# Side-chain replacements in a minibinder for phage tail assembly chaperone G

The target is phage tail assembly chaperone G, from Eubacteriales.

Target sequence: MLDLDLINNKPIEIKINGKKVNVNQPIFILAKRVRNFEKQLATIKDEEEIYKEQTCILLEFLNNNSSNKKFTSDDIEKLSFGAIRALYNELVSSIVNISNDPN

Starting minibinder sequence: NPEVFFLKYMIDNPMIFLNAYYKKVTNPYFSRELKETGDEFQSLKDAADDMDIDDAFEEFAEIHKKFFDTLDEIDAN

This is the structural model for those sequences.
Amino acid sequence: MLDLDLINNKPIEIKINGKKVNVNQPIFILAKRVRNFEKQLATIKDEEEIYKEQTCILLEFLNNNSSNKKFTSDDIEKLSFGAIRALYNELVSSIVNISNDPN
Amino acid sequence: NPEVFFLKYMIDNPMIFLNAYYKKVTNPYFSRELKETGDEFQSLKDAADDMDIDDAFEEFAEIHKKFFDTLDEIDAN
């Protein structure tokens, strides 16, 4: 039996603001949102719009978890830029690597 | 300078995507295109402190378009 709920569901373990969370692999609609955001980056003229969209993307990523945790924008806004970069890199790596299943 | 910081932040976003694709792609034409585009992003990032900021953002837009044209080509093949 093909079980679509189990395919490519290796969790991504993240510790953020003292909370340990098992984040699910990003779903297709989030991957599309990230690709569209990156594609439009050069045409967005409002710095705050860019920060807001990236924050929303990261919240959608984190809030898809099996640890029954709920994050808000405040949880992202407390992070250093280095931490935000690392979190975004984890999301992007997951999106790009889905078709290869690199473990 | 907050405008240069913002530009460097904007450059870092597509660079993360580019690097992820560069690790995955095996076609030597696309690997070469991605490396060249990544070098252009890095060169802009390195030069940004000494550039006219409007020129720097325009150069970013040109490199960014080249990058996403390459990605669209990869996805089509």

Every structure and binding outcome described here is predicted by computation rather than measured.

## Mutant 1: N13L

For N13L, predicted binding to the target is higher than that of the starting design. On binder helix 1, Asn13 rests against the target's Leu41 and hydrogen bonds to its Gln54. Leucine gives up that bond, keeps the Leu41 contact and reaches the target's Phe37 and Tyr88. These largely nonpolar surroundings probably reward a hydrophobic side chain more than an amide. The mutant becomes the incumbent, the design on which further replacements are made and against which they are judged.

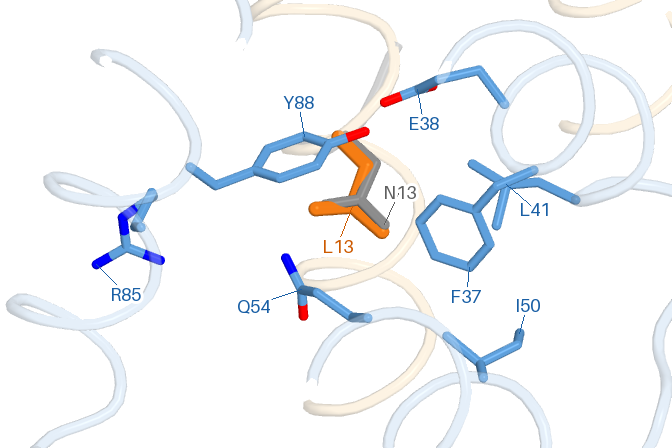
N13L, with the old side chain in gray, the new one in orange and target residues, including Phe37, Leu41, Gln54 and Tyr88, in blue. Here and below, any dashes link polar atoms that lie close in one sampled model; the description keeps to bonds found in a majority of the models.

## Mutant 2: A20L

What is modeled here is A20L, and it appears to impair binding. Ala20, on binder helix 1, touches the target's Val96, and leucine extends that contact to Val92 and Ser93. However, the binder's Phe17 trades target Arg35 for Val96, and binder Tyr21 loses its hydrogen bond to that arginine. The added bulk may unsettle its neighbors. Alanine stays.

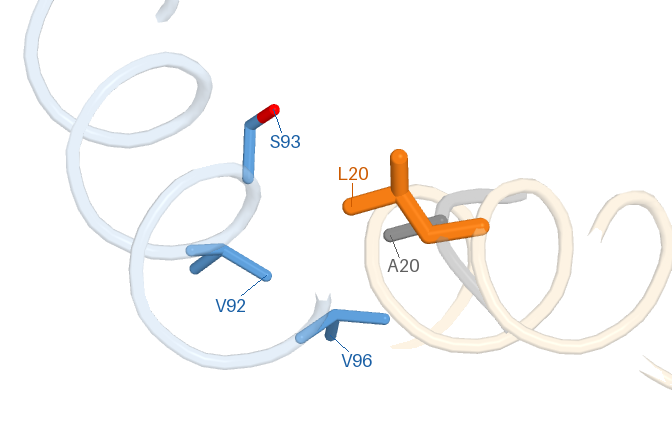
A20L beside target residues Val92, Ser93 and Val96.

## Mutant 3: L13S

The L13S replacement severely compromises predicted affinity. Serine forms a hydrogen bond to the target's Glu38 but abandons leucine's contacts with Phe37, Leu41 and Tyr88. Elsewhere, binder Phe17 leaves target Arg35, and binder Lys45 comes near the similarly charged target Arg85. The new hydrogen bond seems poor compensation for vacating a hydrophobic patch, and the incumbent keeps Leu13.

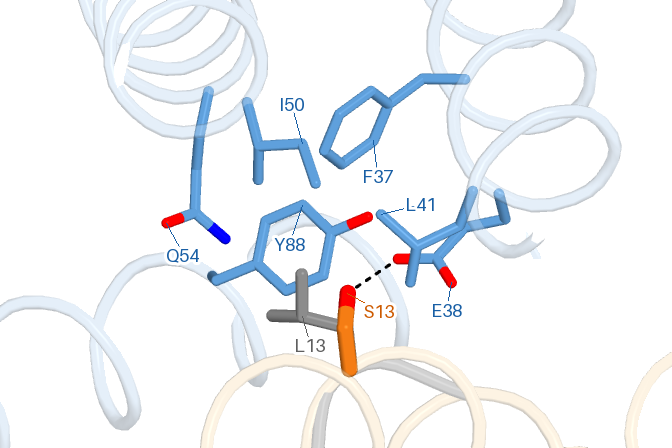
L13S among target residues Phe37, Glu38, Leu41 and Tyr88.

## Mutant 4: M10L and Y21I

For M10L with Y21I, computed binding is higher. Both positions lie on binder helix 1. Met10 touches the target's Leu41 and Ile50, whereas leucine retains only Ile50. Tyr21 hydrogen bonds to target Arg35 and leans on Val96, whereas isoleucine merely grazes Val96. Binder Phe17 regains contact with Val96, while binder Asp72 loses its salt bridges to target Arg35 and Lys39.

These changes, mostly losses, do not explain the improvement, and neither replacement can be credited alone. Both join N13L in the new incumbent.

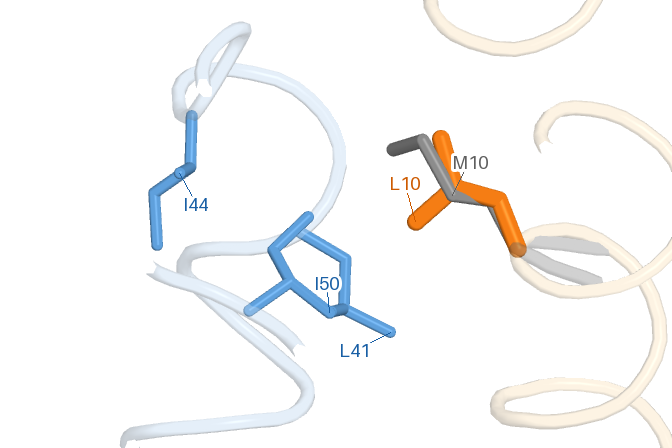
M10L with target residues Leu41, Ile44 and Ile50.

## Mutant 5: L13F

The modeled replacement is L13F, and it appears to impair binding greatly. Phenylalanine keeps the target's Tyr88 and touches Gln54, but loses Phe37 and Leu41. Binder Lys24 gains contact with target Val96. Hydrophobicity alone seems insufficient at position 13, where a large, flat ring probably cannot settle as branched leucine does. The incumbent stands.

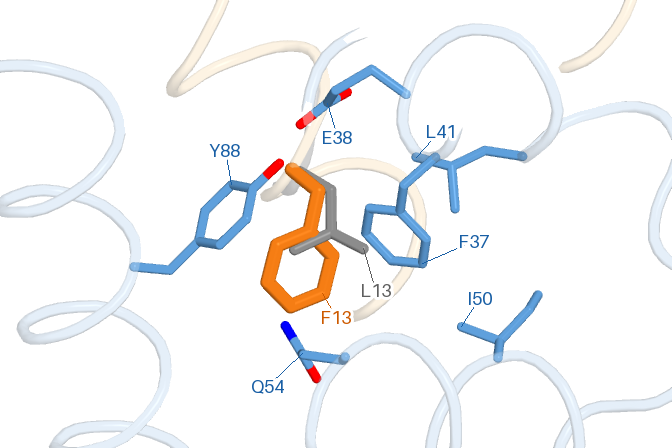
L13F surrounded by target residues Phe37, Leu41, Gln54 and Tyr88.

## Mutant 6: F6W

The F6W replacement is predicted to compromise affinity. Early in binder helix 1, Phe6 lies against the target's Glu47, Ile50 and Tyr51. Tryptophan holds on to Glu47 and Ile50 but loses Tyr51, suggesting that the larger ring system fits less well beside this aromatic partner. Phe6 is retained.

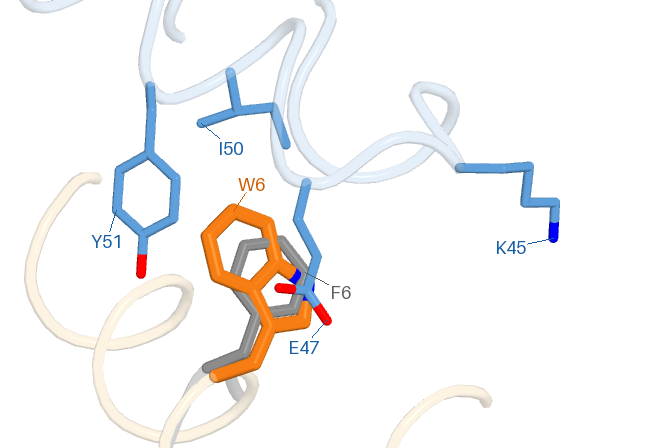
F6W next to target residues Glu47, Ile50 and Tyr51.

## Mutant 7: D12E

For D12E, predicted binding is steady. Asp12, on binder helix 1, forms a salt bridge with the target's Arg85, and glutamate does the same, although binder Ile16 loses touch with that arginine. The long, flexible arginine can presumably meet a carboxylate at either reach. With no clear gain, the incumbent keeps Asp12.

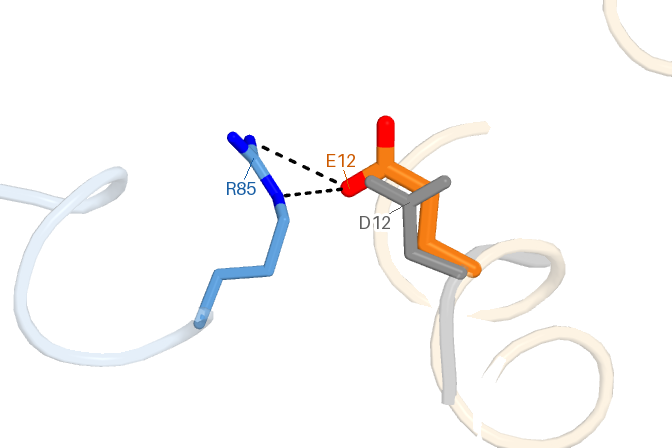
D12E and target residue Arg85.

## Mutant 8: I16W and F57Y

This mutant combines I16W with F57Y, and the pair appears to impair modeled binding. Ile16, on binder helix 1, contacts the target's Arg85, Tyr88, Asn89 and Val92. Tryptophan, despite its size, retains only Arg85 and Tyr88. Position 57, on binder helix 3, has no lasting target contact with either side chain, and binder Leu10 picks up target Leu41. A poor fit at position 16 is plausible, but an indirect effect of F57Y cannot be excluded. Neither replacement is kept.

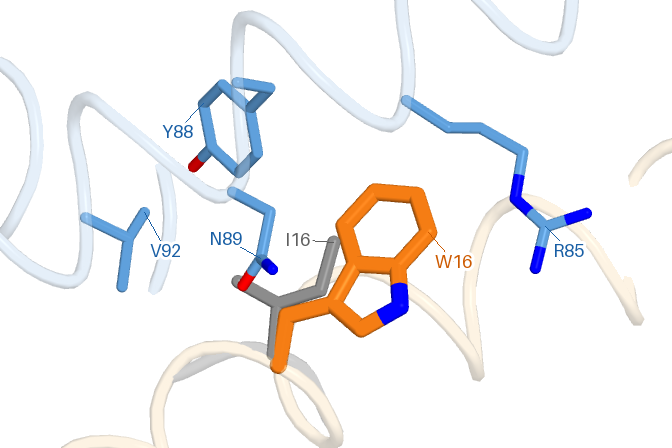
I16W with target residues Arg85, Tyr88, Asn89 and Val92.

## Mutant 9: D75Q

The D75Q replacement spares predicted affinity. Asp75, on binder helix 3, makes a salt bridge with the target's Arg35, and neutral glutamine substitutes a hydrogen bond. A polar partner may be all that is useful here, with the full charge adding little. The incumbent is unchanged.

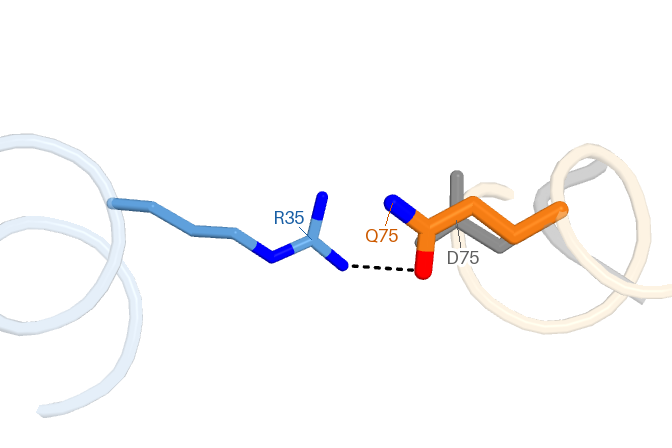
D75Q and target residue Arg35.

## Mutant 10: R32E

What is modeled in this case is R32E, and it appears to leave binding unaffected. The replacement reverses a charge on binder helix 2, where neither arginine nor glutamate consistently touches the target. Distance from the interface probably accounts for the tolerance. Arg32 remains.

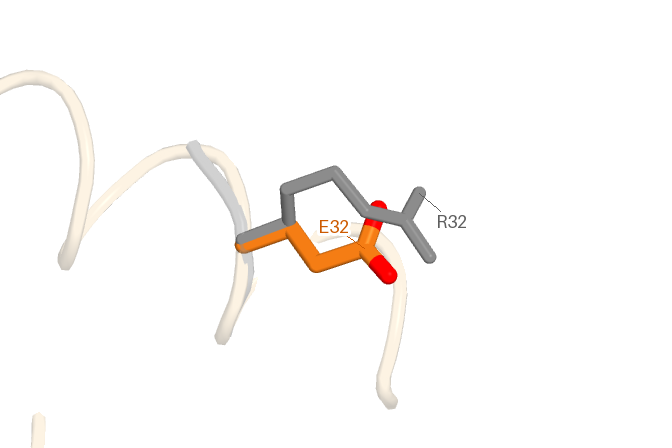
R32E, with no target residue near enough to be drawn.

## Mutant 11: Y9F

For Y9F, computed binding stays about level. Tyr9, on binder helix 1, sits against the target's Tyr51 and Phe81 and hydrogen bonds to Gln54. Removing the hydroxyl eliminates that bond while preserving the ring contacts, and binder Leu10 gains target Leu41. Either the hydrogen bond contributes little or the new packing offsets its loss. The incumbent keeps Tyr9.

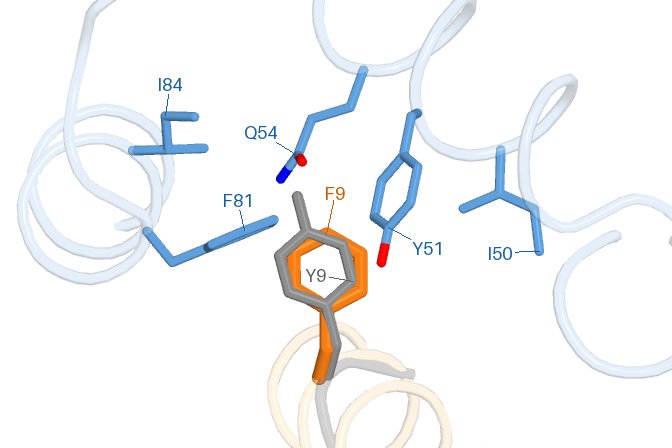
Y9F near target residues Tyr51, Gln54 and Phe81.

## Mutant 12: L10F and L13F

Together, L10F and L13F sharply compromise predicted affinity. Binder Phe10 adds the target's Glu47 to leucine's contact with Ile50, while binder Phe6 loses its own hold on Ile50. Binder Phe13 touches target Leu41, Gln54 and Tyr88 but again misses Phe37. Because L13F alone already produces a large predicted loss, this pair says little about L10F itself. Both leucines stay.

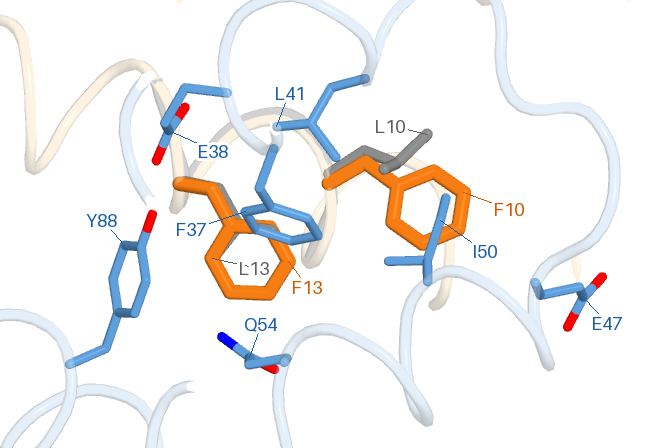
L10F and L13F with target residues including Phe37, Leu41, Glu47, Ile50 and Tyr88.

## Mutant 13: L10W

Here L10W is modeled, and it appears to impair binding severely. Like phenylalanine at this position, tryptophan reaches the target's Glu47 as well as Ile50, and binder Phe6 again loses Ile50. Positions 6 and 10 are a helical turn apart, so a bulky ring may crowd Phe6 off their shared partner. A restored salt bridge between binder Asp72 and target Arg35 does not rescue the mutant, and Leu10 is retained.

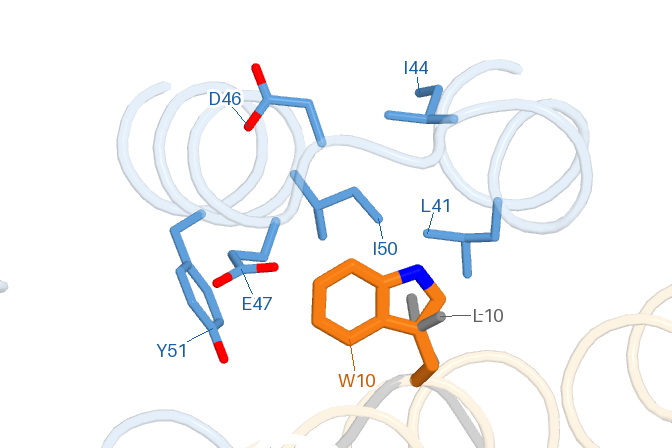
L10W beside target residues Leu41, Glu47, Ile50 and Tyr51.

## Mutant 14: I21V

The I21V replacement is predicted to spare affinity. Isoleucine and the shorter valine both just brush the target's Val96, so trimming the side chain probably sacrifices little packing. The salt bridge from binder Asp72 to target Arg35 returns here too, without evident benefit. The incumbent keeps Ile21.

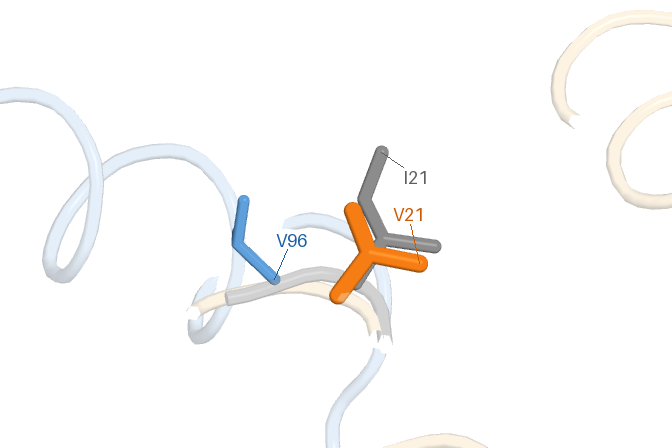
I21V and target residue Val96.

## Mutant 15: K24H

For K24H, modeled binding holds steady. Lys24, late in binder helix 1, hydrogen bonds to the target's Asn97 and lies against Asn100. Histidine reproduces these interactions, which suggests that lysine's particular shape is dispensable beside these amides. The replacement is not carried forward.

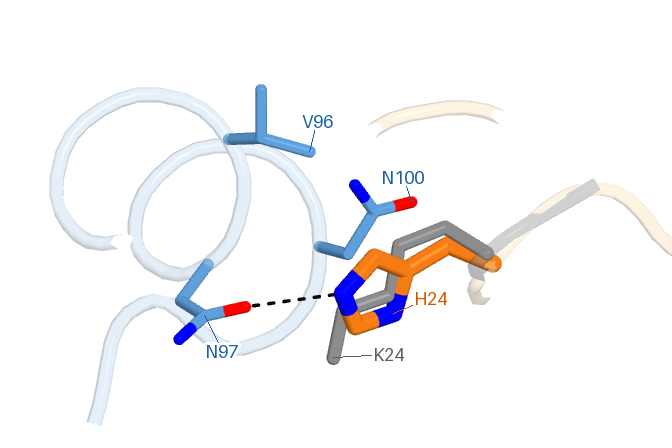
K24H with target residues Val96, Asn97 and Asn100.

## Mutant 16: K24Q

With K24Q modeled, binding appears essentially unaffected. Glutamine also preserves lysine's hydrogen bond to target Asn97 and its contact with Asn100. Since glutamine is neutral, the position seems to have no need of a positive charge. Lys24 stays in the incumbent.

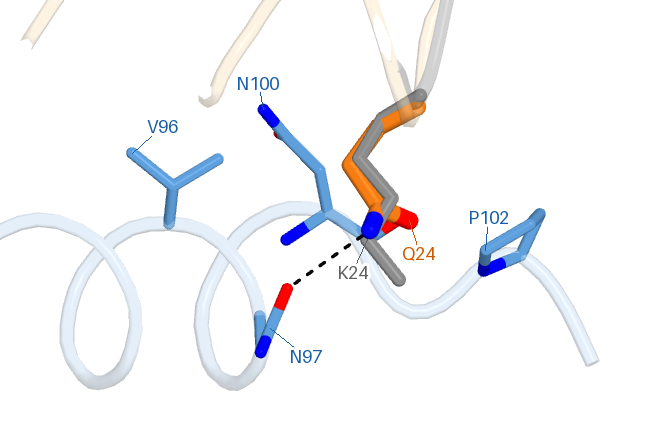
K24Q with target residues Val96, Asn97, Asn100 and Pro102.

## Mutant 17: P14S

The P14S replacement boosts predicted affinity. Proline and serine alike only skim the target's Glu38 and Leu41, so their own contacts offer no explanation, although binder Leu10 gains Leu41. Position 14 lies within binder helix 1, directly after Leu13. Proline lacks the backbone amide hydrogen used in helical hydrogen bonding, and removing it may let the helix present neighboring side chains more favorably. This mutant becomes the incumbent.

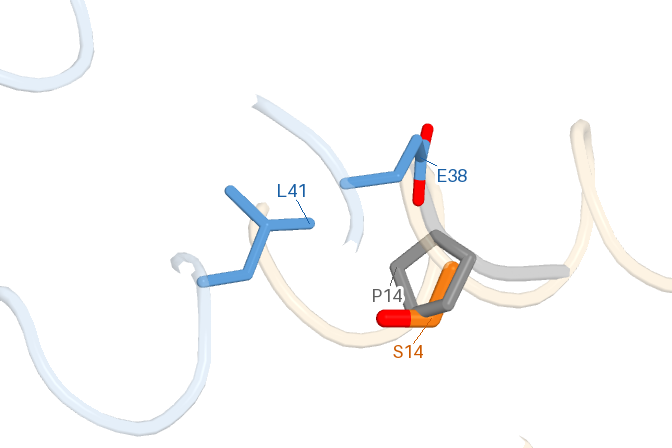
P14S near target residues Glu38 and Leu41.

## Mutant 18: F60M

For F60M, predicted binding is about the same. Phe60, on binder helix 3, rests on the target's Leu41 and Ala42, whereas methionine makes no persistent contact with the target. This suggests that the ring's packing contributes little, even though it lies at the interface. The incumbent retains Phe60.

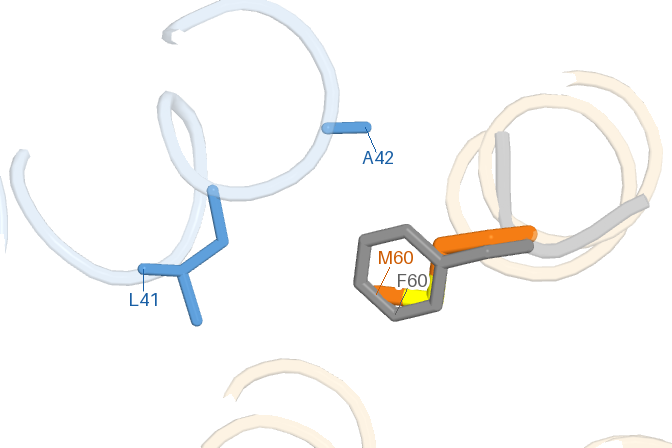
F60M beside target residues Leu41 and Ala42.

## Mutant 19: N1D and R32E

The modeled pair is N1D with R32E, and it appears to leave binding unaffected. Position 1 is in the binder's N-terminal loop and position 32 on helix 2, and neither engages the target consistently before or after replacement. Added negative charge at these sites seems immaterial, in agreement with R32E alone. Neither is kept.

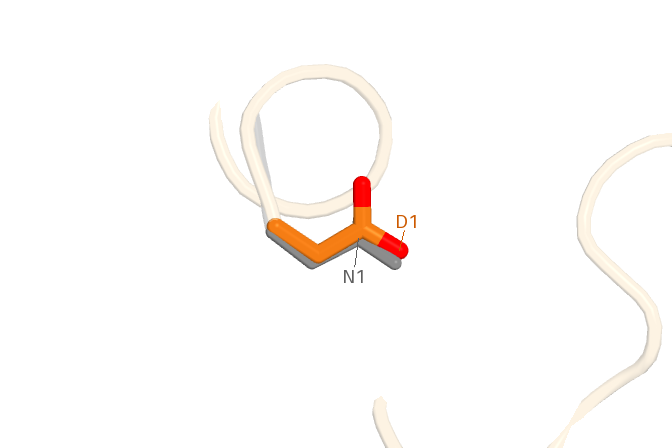
N1D, with no target residue close enough to appear.

## The best design

The best design is mutant 17, which carries M10L, N13L, P14S and Y21I. Its predicted binding is far better than that of the starting design, and its interface is modeled with confidence.

Final minibinder sequence: NPEVFFLKYLIDLSMIFLNAIYKKVTNPYFSRELKETGDEFQSLKDAADDMDIDDAFEEFAEIHKKFFDTLDEIDAN

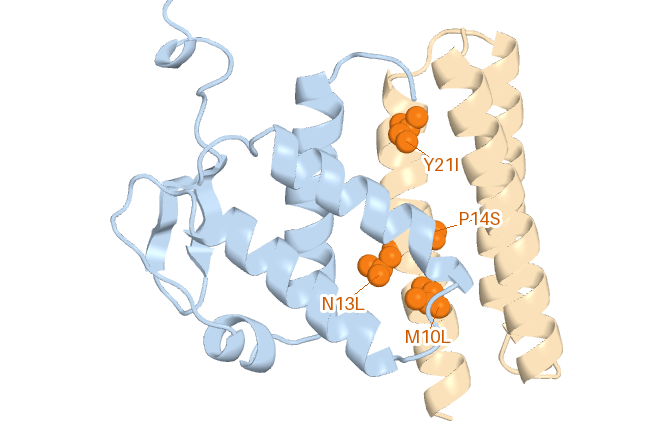
The whole final complex, with the target in pale blue, the binder in pale orange and side chains that differ from the start as orange spheres.

## What this target wants from a binder

The predictions favor a hydrophobic face on binder helix 1 with closely matched side-chain sizes. The clearest preference is leucine at position 13, against the target's Phe37, Leu41 and Tyr88. It outperforms asparagine, serine and phenylalanine, and it alone reaches Phe37. Around it, the favored design places Phe6 and Leu10 on target Ile50, Ile16 on target Tyr88 and Val92, and small Ala20 on target Val96. Serine is preferred to proline at position 14, while Leu10 and Ile21 improve on the starting residues as a pair. Binder Phe5, Phe17, His64 and Phe68 also line the interface, but their preferences are untested.

The polar contacts allow more latitude. Predicted binding is similar with either acid at binder position 12, aspartate or glutamine at 75, lysine, histidine or glutamine at 24, and an aromatic ring with or without its hydroxyl at 9.

The predictions chiefly disfavor a small polar residue at position 13 and excess bulk along helix 1: tryptophan at 6 or 10, phenylalanine at 13, leucine at 20 and possibly tryptophan at 16.